Review of a minibinder against Chloroflexota shikimate kinase

Target, shikimate kinase from Chloroflexota (possibly one domain of the protein): MNLEKNNLSKIFLIGQSGSGKTTLGKKLSTKLKFDFLDTDEYITNELTLSISEIFNSKGELFFRNEEKKLLIKLKNQINIVVSTGGGLPEINDAFDLMQNNGLVIWIKSSPVEIERRLHNSNKGHRPLLFNNKLSLIKNLETQLEKRYDVYSKADLIIVNDNINESETIEMILKELKKYE

Starting binder, 67 residues: EPYSNFSGDPEIVFEFALMLKEHGENKEGKQLIQAIMEANKDDPEIQESLKEKLAAYIEILEDEANQ

Structure prediction before any mutation:
Amino acid sequence: MNLEKNNLSKIFLIGQSGSGKTTLGKKLSTKLKFDFLDTDEYITNELTLSISEIFNSKGELFFRNEEKKLLIKLKNQINIVVSTGGGLPEINDAFDLMQNNGLVIWIKSSPVEIERRLHNSNKGHRPLLFNNKLSLIKNLETQLEKRYDVYSKADLIIVNDNINESETIEMILKELKKYE
Amino acid sequence: EPYSNFSGDPEIVFEFALMLKEHGENKEGKQLIQAIMEANKDDPEIQESLKEKLAAYIEILEDEANQ
């Protein structure tokens, strides 16, 4: 069942929203001459609904079920890079499905780095609004703490803080040579 | 009712609001938080947590608008 894992036929990128998975996944797939799939985009395209329309009409559990169904559909795909939603690895059996069928890479960005990306840039803030910014970092830390154990099971951990995309891609490609 | 099939857990709500923002649905992320707050207006623990999260989410939107 998992013999194809060792041949780099399928790569899953996991990590929090804002960690850079989709941008890095697209670039990595081009370098490897693999197909690229973002699980969120796949689900919206299949249902012909936006993310908010899915949440509003069908709900959160429905979206999680669609994520798991997609992992099952991907069992027969090869030569593909898959960027996953931040919560997908927490779904029962989902991490095992990914790891049994491909190489799982945690794209790790710190909560401070993710907060910075969400804001585009830091602007001056009133004291009360600044406290809300610190609350955002705390919420991202809480989210990471919940997921840390599952993310840590990844086959590779790639830190994407304070470096550019080209440097991160070269780091990933270097690590992937160990699985050739 | 909007988001009637959505979890009332504030951590899940905030996660999906940030996911909506990541996909360019900024207003919808705010609406999600507000809808779950309204649906749980009689639960003070959920209200306190979601008010904090909403304030943080609104700050993100205001920073983008100032560019």

The site was largely helical. The target offered a hydrophobic patch at I51, F55 and F63, a second at L118 and L136, a basic pair in R64 and R147, and a polar area around S17 and the acidic D40. Helix 1 of the starting binder reached all of these. Its N-terminal loop lay against target F55 and N56, the loop after helix 1 hydrogen-bonded to target S50 through S52, and helix 3 met target H119 and the stretch from N132 to N139.

All structures and outcomes described here came from computational prediction, and none was measured in an experiment. Substitutions are always in the binder, and each mutant was built on and compared with the current lead, initially the starting design.

1. G8D with E15D was predicted to bind better than the start. Loop position 8 had no lasting contact with the target as either residue. In helix 1, the shorter D15 kept the salt bridges to target R64 and R147 and exchanged packing against R147 for a hydrogen bond to Q143. Aspartate may have suited this polar cluster, but the gain could not be assigned to either substitution. Both were carried forward in the current lead.

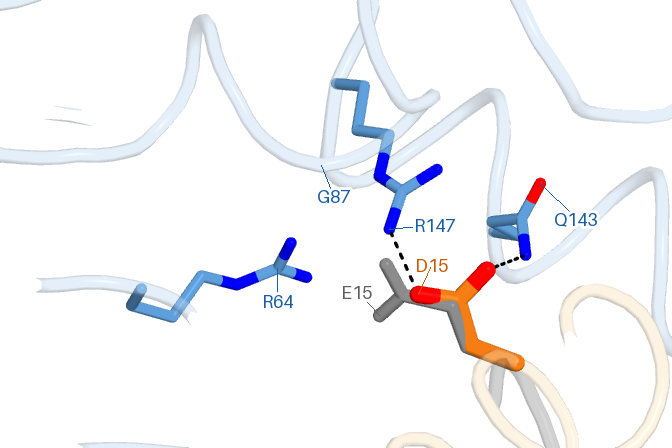
E15D beside target R64, Q143 and R147, with the old side chain in gray, the new one in orange and target residues in blue. Each close-up shows one of several predicted models, with close polar atoms joined by dashes; the discussion ignores those that don't recur across predictions.

2. F14H, in helix 1, was inferior by the score and was dropped. Phenylalanine had rested against target L136 and N139, whereas histidine kept only N139. Binder E52 also lost its hold on target S135, although binder L18 gained contact with target L118. The smaller, more polar ring was probably a poorer partner for L136.

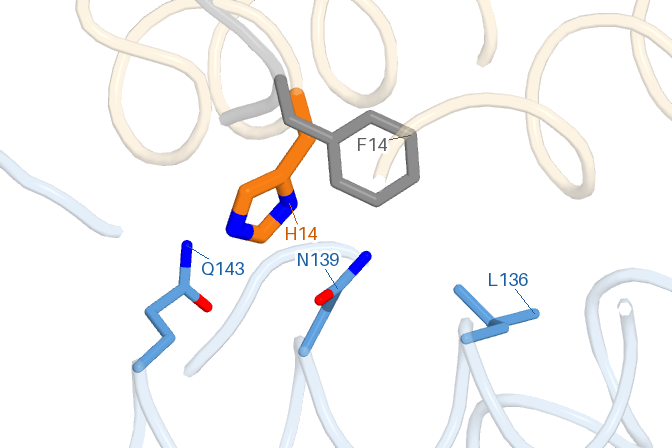
F14H with target L136, N139 and Q143.

3. The mutant carrying I12V and E22K, both in helix 1, was predicted to bind worse, and the current lead stood. Position 12 only grazed target E60 and K146 before and after. K22 gave up a hydrogen bond to target S17 for salt bridges to D38 and D40, while binder K21 lost its packing on target L118. Lysine looked the better charge match, so the lost contacts may have outweighed that benefit, though I12V could also have contributed.

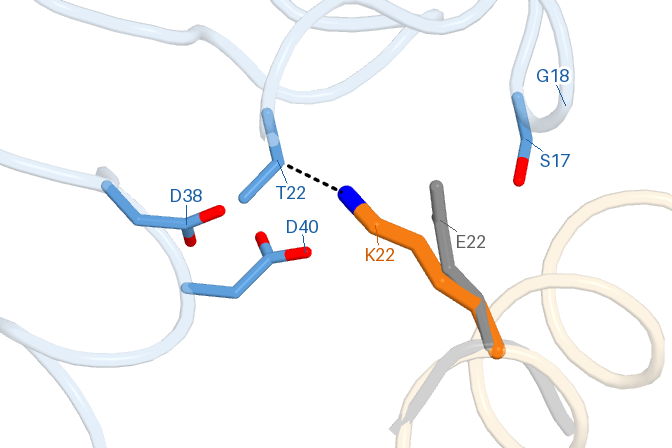
E22K with target S17, G18, D38 and D40.

4. F16E together with I60V left predicted binding about the same, and neither was kept. In helix 1, F16 had lain against target F55, E60, F63 and R64. Glutamate retained F55 and formed a salt bridge to R64, while binder D15 traded that arginine for target K146. In helix 3, V60 lost target L118 and scarcely reached L136. The new charge pairings may have offset the lost packing, or that packing may have counted for little.

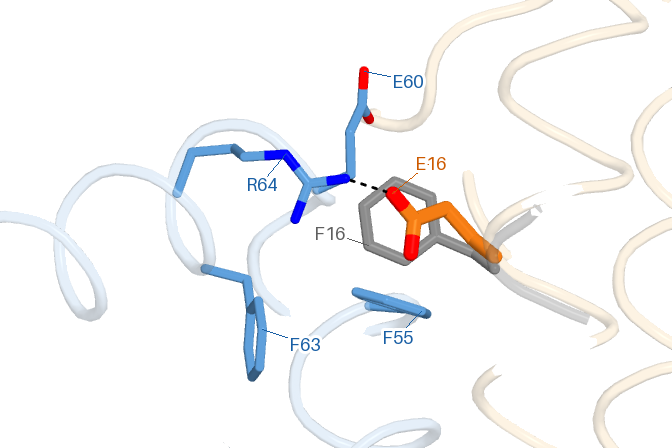
F16E with target F55, E60, F63 and R64.

5. N5H, in the N-terminal loop, was about level with the current lead by the score and was not adopted. Asparagine had skimmed target residues S57 through E60, and histidine settled against K58. This extra contact between loops apparently added little.

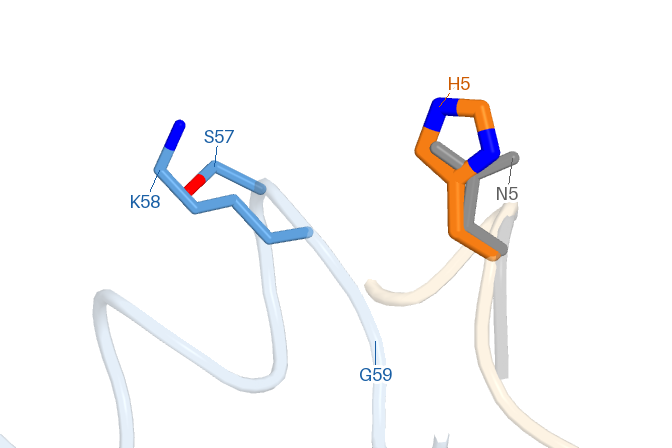
N5H with target S57, K58 and G59.

6. With Y3M and F14Q, the binder was predicted to bind far worse, and the mutant was discarded. It could not be placed reliably on the target, so its contacts were unknown. In the current lead, loop residue Y3 packed against target F55 and N56 and made a backbone hydrogen bond to N56, while binder F14 covered target L136 and N139. Removing aromatic rings from both hydrophobic patches at once was a plausible cause.

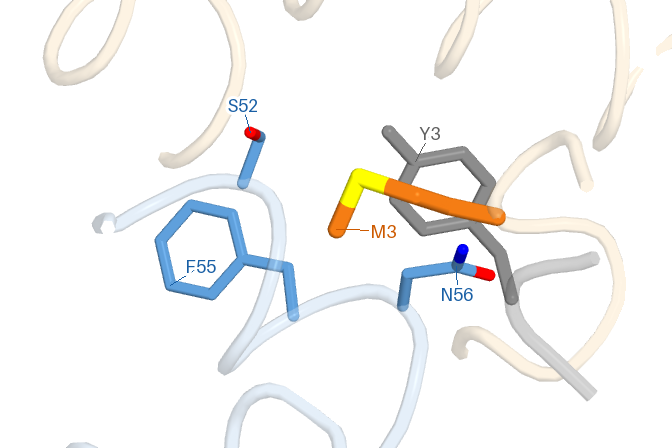
Y3M, laid onto the earlier design's pose, with target S52, F55 and N56.

7. Y3S paired with L20W was far inferior by the score and was also set aside. No dependable binding arrangement emerged. Serine removed the ring that had met target F55 and N56, and tryptophan may have crowded the space that L20 of helix 1 filled against target I51, S52 and F55. This mutant and the previous one both lacked Y3, which suggested a role for it without isolating one.

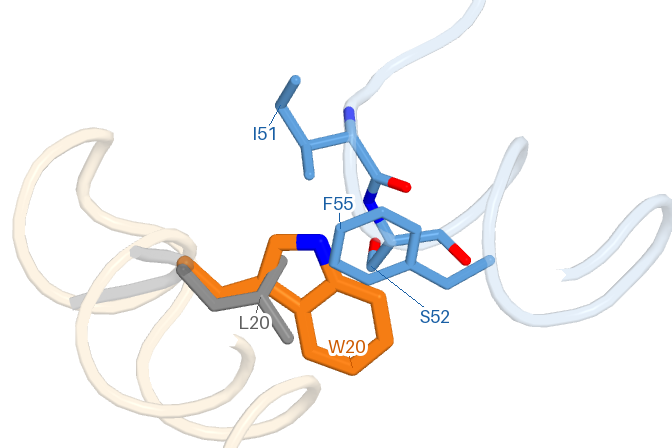
L20W, laid onto the earlier design's pose, with target I51, S52 and F55.

8. F16G was superior by the score and joined G8D and E15D in the current lead. Glycine gave up the ring's contacts with target E60, F63 and R64 and only brushed F55. Packing was also lost between binder F6, M19 and K21 and target G59, D40 and L118, respectively. The contacts did not explain the gain, and glycine usually destabilizes a helix. Together with mutant 4, the result suggested that this ring was dispensable.

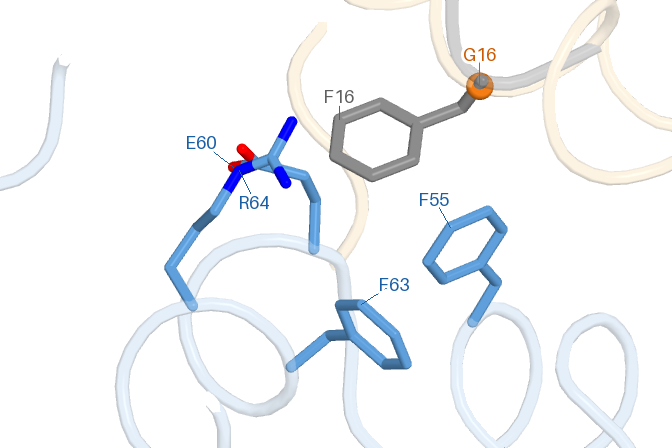
F16G with target F55, E60, F63 and R64.

9. L18I, in helix 1, made no appreciable difference to predicted binding and was not retained. Leucine had been at the edge of contact with target L118 and L140, and isoleucine packed against L118. Binder K21 also regained L118, and binder E22 added a hydrogen bond to the backbone of target G18. The added contacts brought no evident benefit.

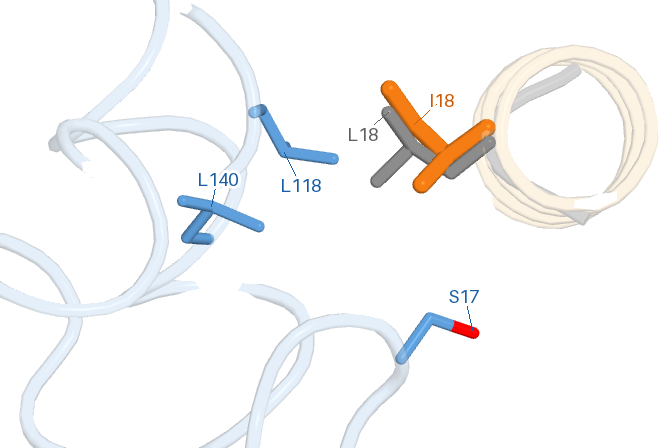
L18I with target S17, L118 and L140.

10. D15E, a return to the starting residue, roughly tied with the current lead by the score, so D15 stayed. Glutamate kept the salt bridges to target R64 and R147, with packing on R147 replacing the hydrogen bond to Q143. Binder E59 also picked up target L129. In this background, the length of the acidic side chain seemed to matter little, which cautioned against crediting E15D alone for mutant 1.

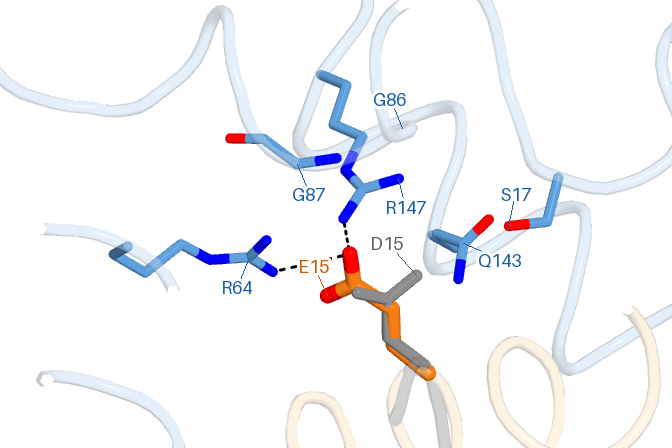
D15E with target R64, Q143 and R147.

11. M19T, in helix 1, was predicted to bind about as well as the current lead and did not replace it. Methionine had reached target I51, F55 and F63, while the short, polar threonine made only glancing contact with S17, D40 and I51. Binder Y3, F6 and L20 may have covered the hydrophobic patch well enough without it.

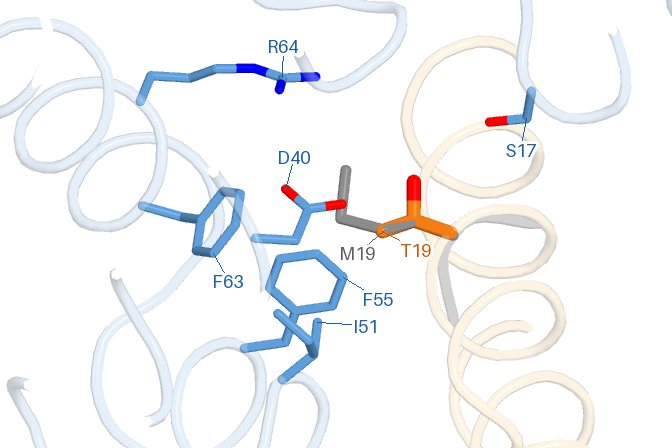
M19T with target S17, D40, I51, F55 and F63.

12. After L20M, the score was essentially unchanged, and leucine stayed. Methionine met the same target residues, I51, S52 and F55, and binder E25 gained packing against target I51. A flexible hydrophobic side chain of similar size apparently did the same job.

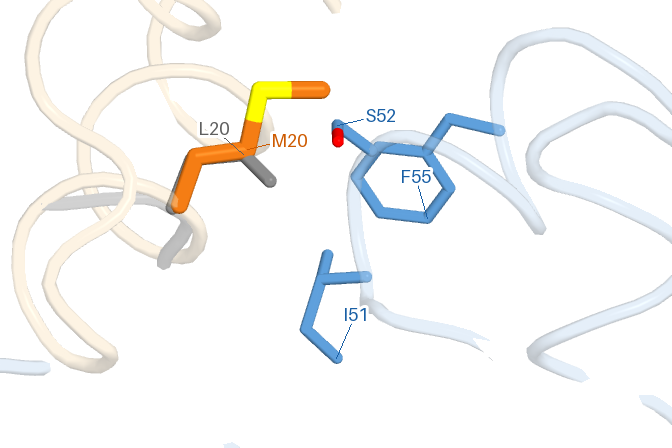
L20M with target I51, S52 and F55.

13. Combining M19T with K21I, also in helix 1, gave a mutant predicted to bind worse, which was not kept. T19 lay against target F55 and I21 against target L118, but the binder shifted. Its Y3 lost the packing on target F55 and the backbone hydrogen bond to N56, and its E59 lost packing on target N132. New contacts from binder F6, E11 and F14 to target G59, K146 and L140, respectively, did not compensate. Since M19T alone had been neutral, K21I was implicated, at least in this pairing.

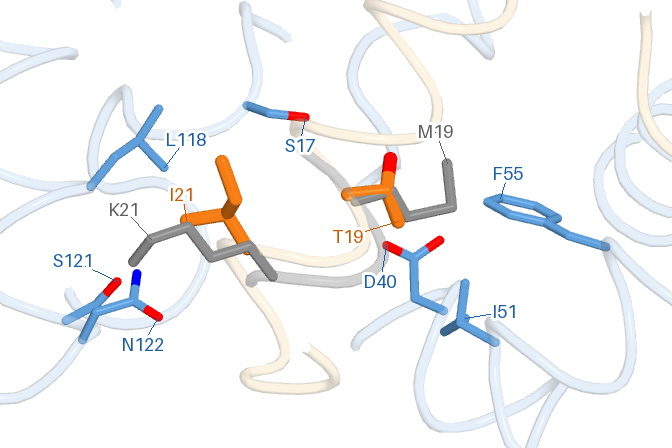
M19T and K21I with target I51, F55 and L118.

14. A56V, in helix 3, was neither superior nor inferior by the score, and the current lead remained. Alanine had touched target S135 and L136, and valine touched N132 and L136. Binder F6 and E59 gained target G59 and L129, respectively, while binder I60 lost target L118. The extra bulk seemed only to redistribute contacts.

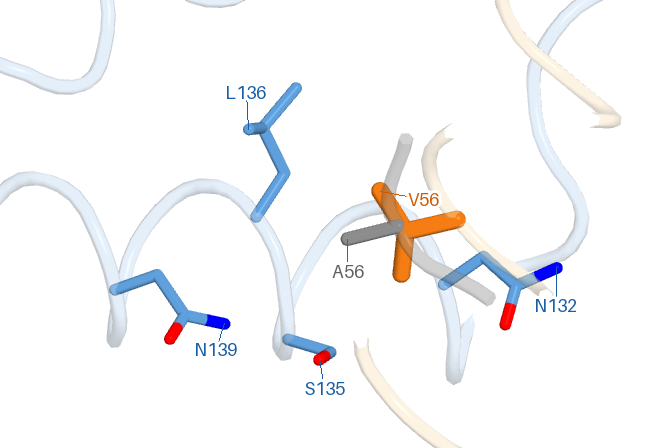
A56V with target N132, S135, L136 and N139.

15. P2S with E22L was predicted to bind far worse and was rejected. Its position on the target was too uncertain to assign contacts. Loop residue P2 had hardly met target N56, whereas binder E22 had hydrogen-bonded to target S17, despite the like charge of nearby D40. Leucine cannot make that bond and may have been ill suited to so polar a spot, although losing proline could also have loosened the loop.

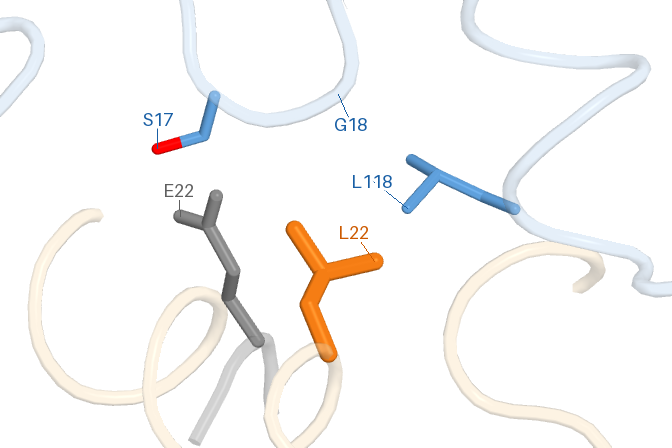
E22L, laid onto the earlier design's pose, with target S17, G18 and L118.

16. The combination of D15E and K21I was inferior by the score and went no further. E15 bonded to target Q143 and R147 but lacked the salt bridge to R64, and I21 again packed against target L118. Binder F6 gained contacts with target G59 and E60, as did binder F14 with target L140, but binder Y3 came away from target F55 and N56. D15E alone had been neutral, so suspicion again fell on K21I. Closer packing at L118 may have drawn the binder away from its Y3 contacts.

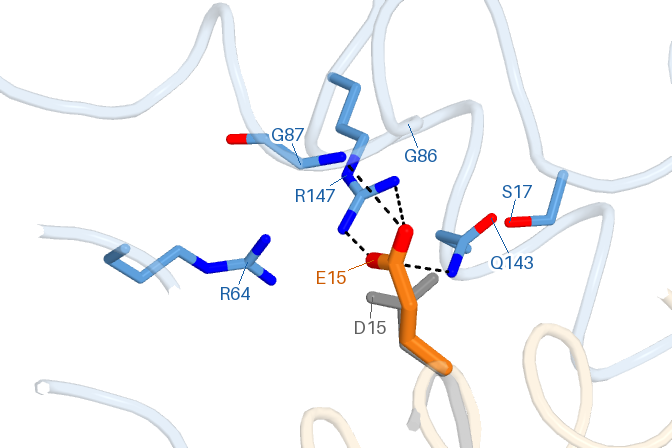
D15E with target S17, R64, Q143 and R147.

17. D9I plus E11A was far inferior to the current lead by the score, and neither was carried forward. The prediction gave no trustworthy placement. Loop residue D9 had made no persistent target contact, and E11 in helix 1 had packed against target T142, so direct contacts hardly accounted for so large a drop. Acidic residues near a helix's N-terminus often stabilize it, and these may also have complemented the basic part of the site.

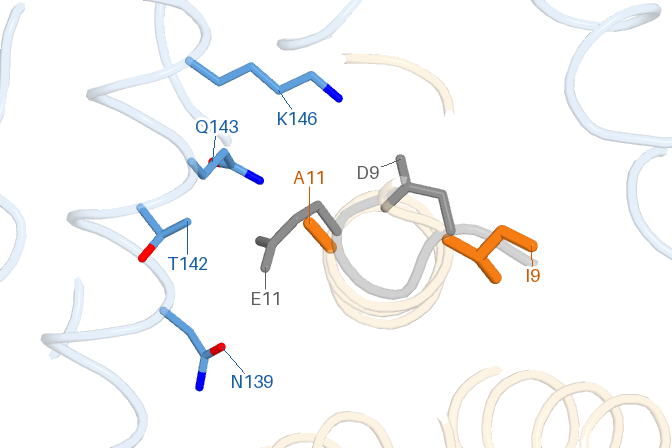
D9I and E11A, laid onto the earlier design's pose, with target N139, T142, Q143 and K146.

The best design overall was mutant 8, which carried G8D, E15D and F16G. It was predicted to bind far better than the start, and its interface was modelled with confidence.

Final binder: EPYSNFSDDPEIVFDGALMLKEHGENKEGKQLIQAIMEANKDDPEIQESLKEKLAAYIEILEDEANQ

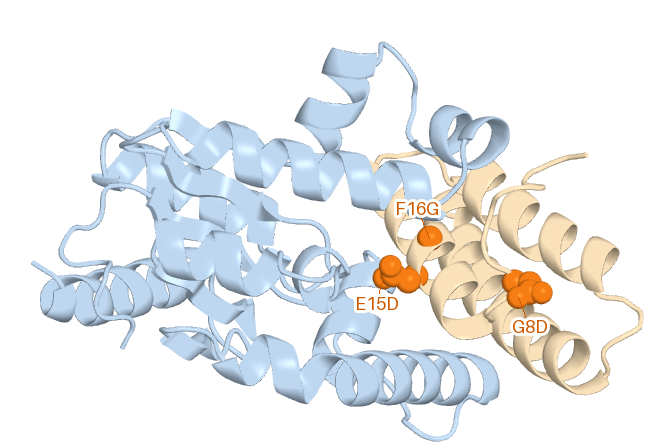
The whole final complex, with the target in pale blue, the binder in pale orange and the side chains that differ from the start as orange spheres.

The predictions favored a binder that covered both hydrophobic patches. On one side, aromatic Y3 and F6 lay against target F55, supported by leucine or methionine at binder position 20. On the other, phenylalanine at position 14 met target L136 and was preferred to histidine. The favored designs also had an acid of either length at position 15 for target R64 and R147, glutamate at 22 for target S17, and D9 and E11 near the start of helix 1. The evidence for Y3, D9, E11 and E22 came only from double mutants. Binder F6 was never varied, nor were hydrogen-bonding residues such as H23, E25, E52, K53 and D63.

Glycine was favored over phenylalanine at binder position 16, while L18I, M19T and A56V were each tolerated without gain. The predictions argued against isoleucine at 21, which accompanied the loss of Y3 contacts in both pairings, and, less directly, against lysine or leucine at 22 and tryptophan at 20. Added contacts alone were a poor guide to better predicted binding.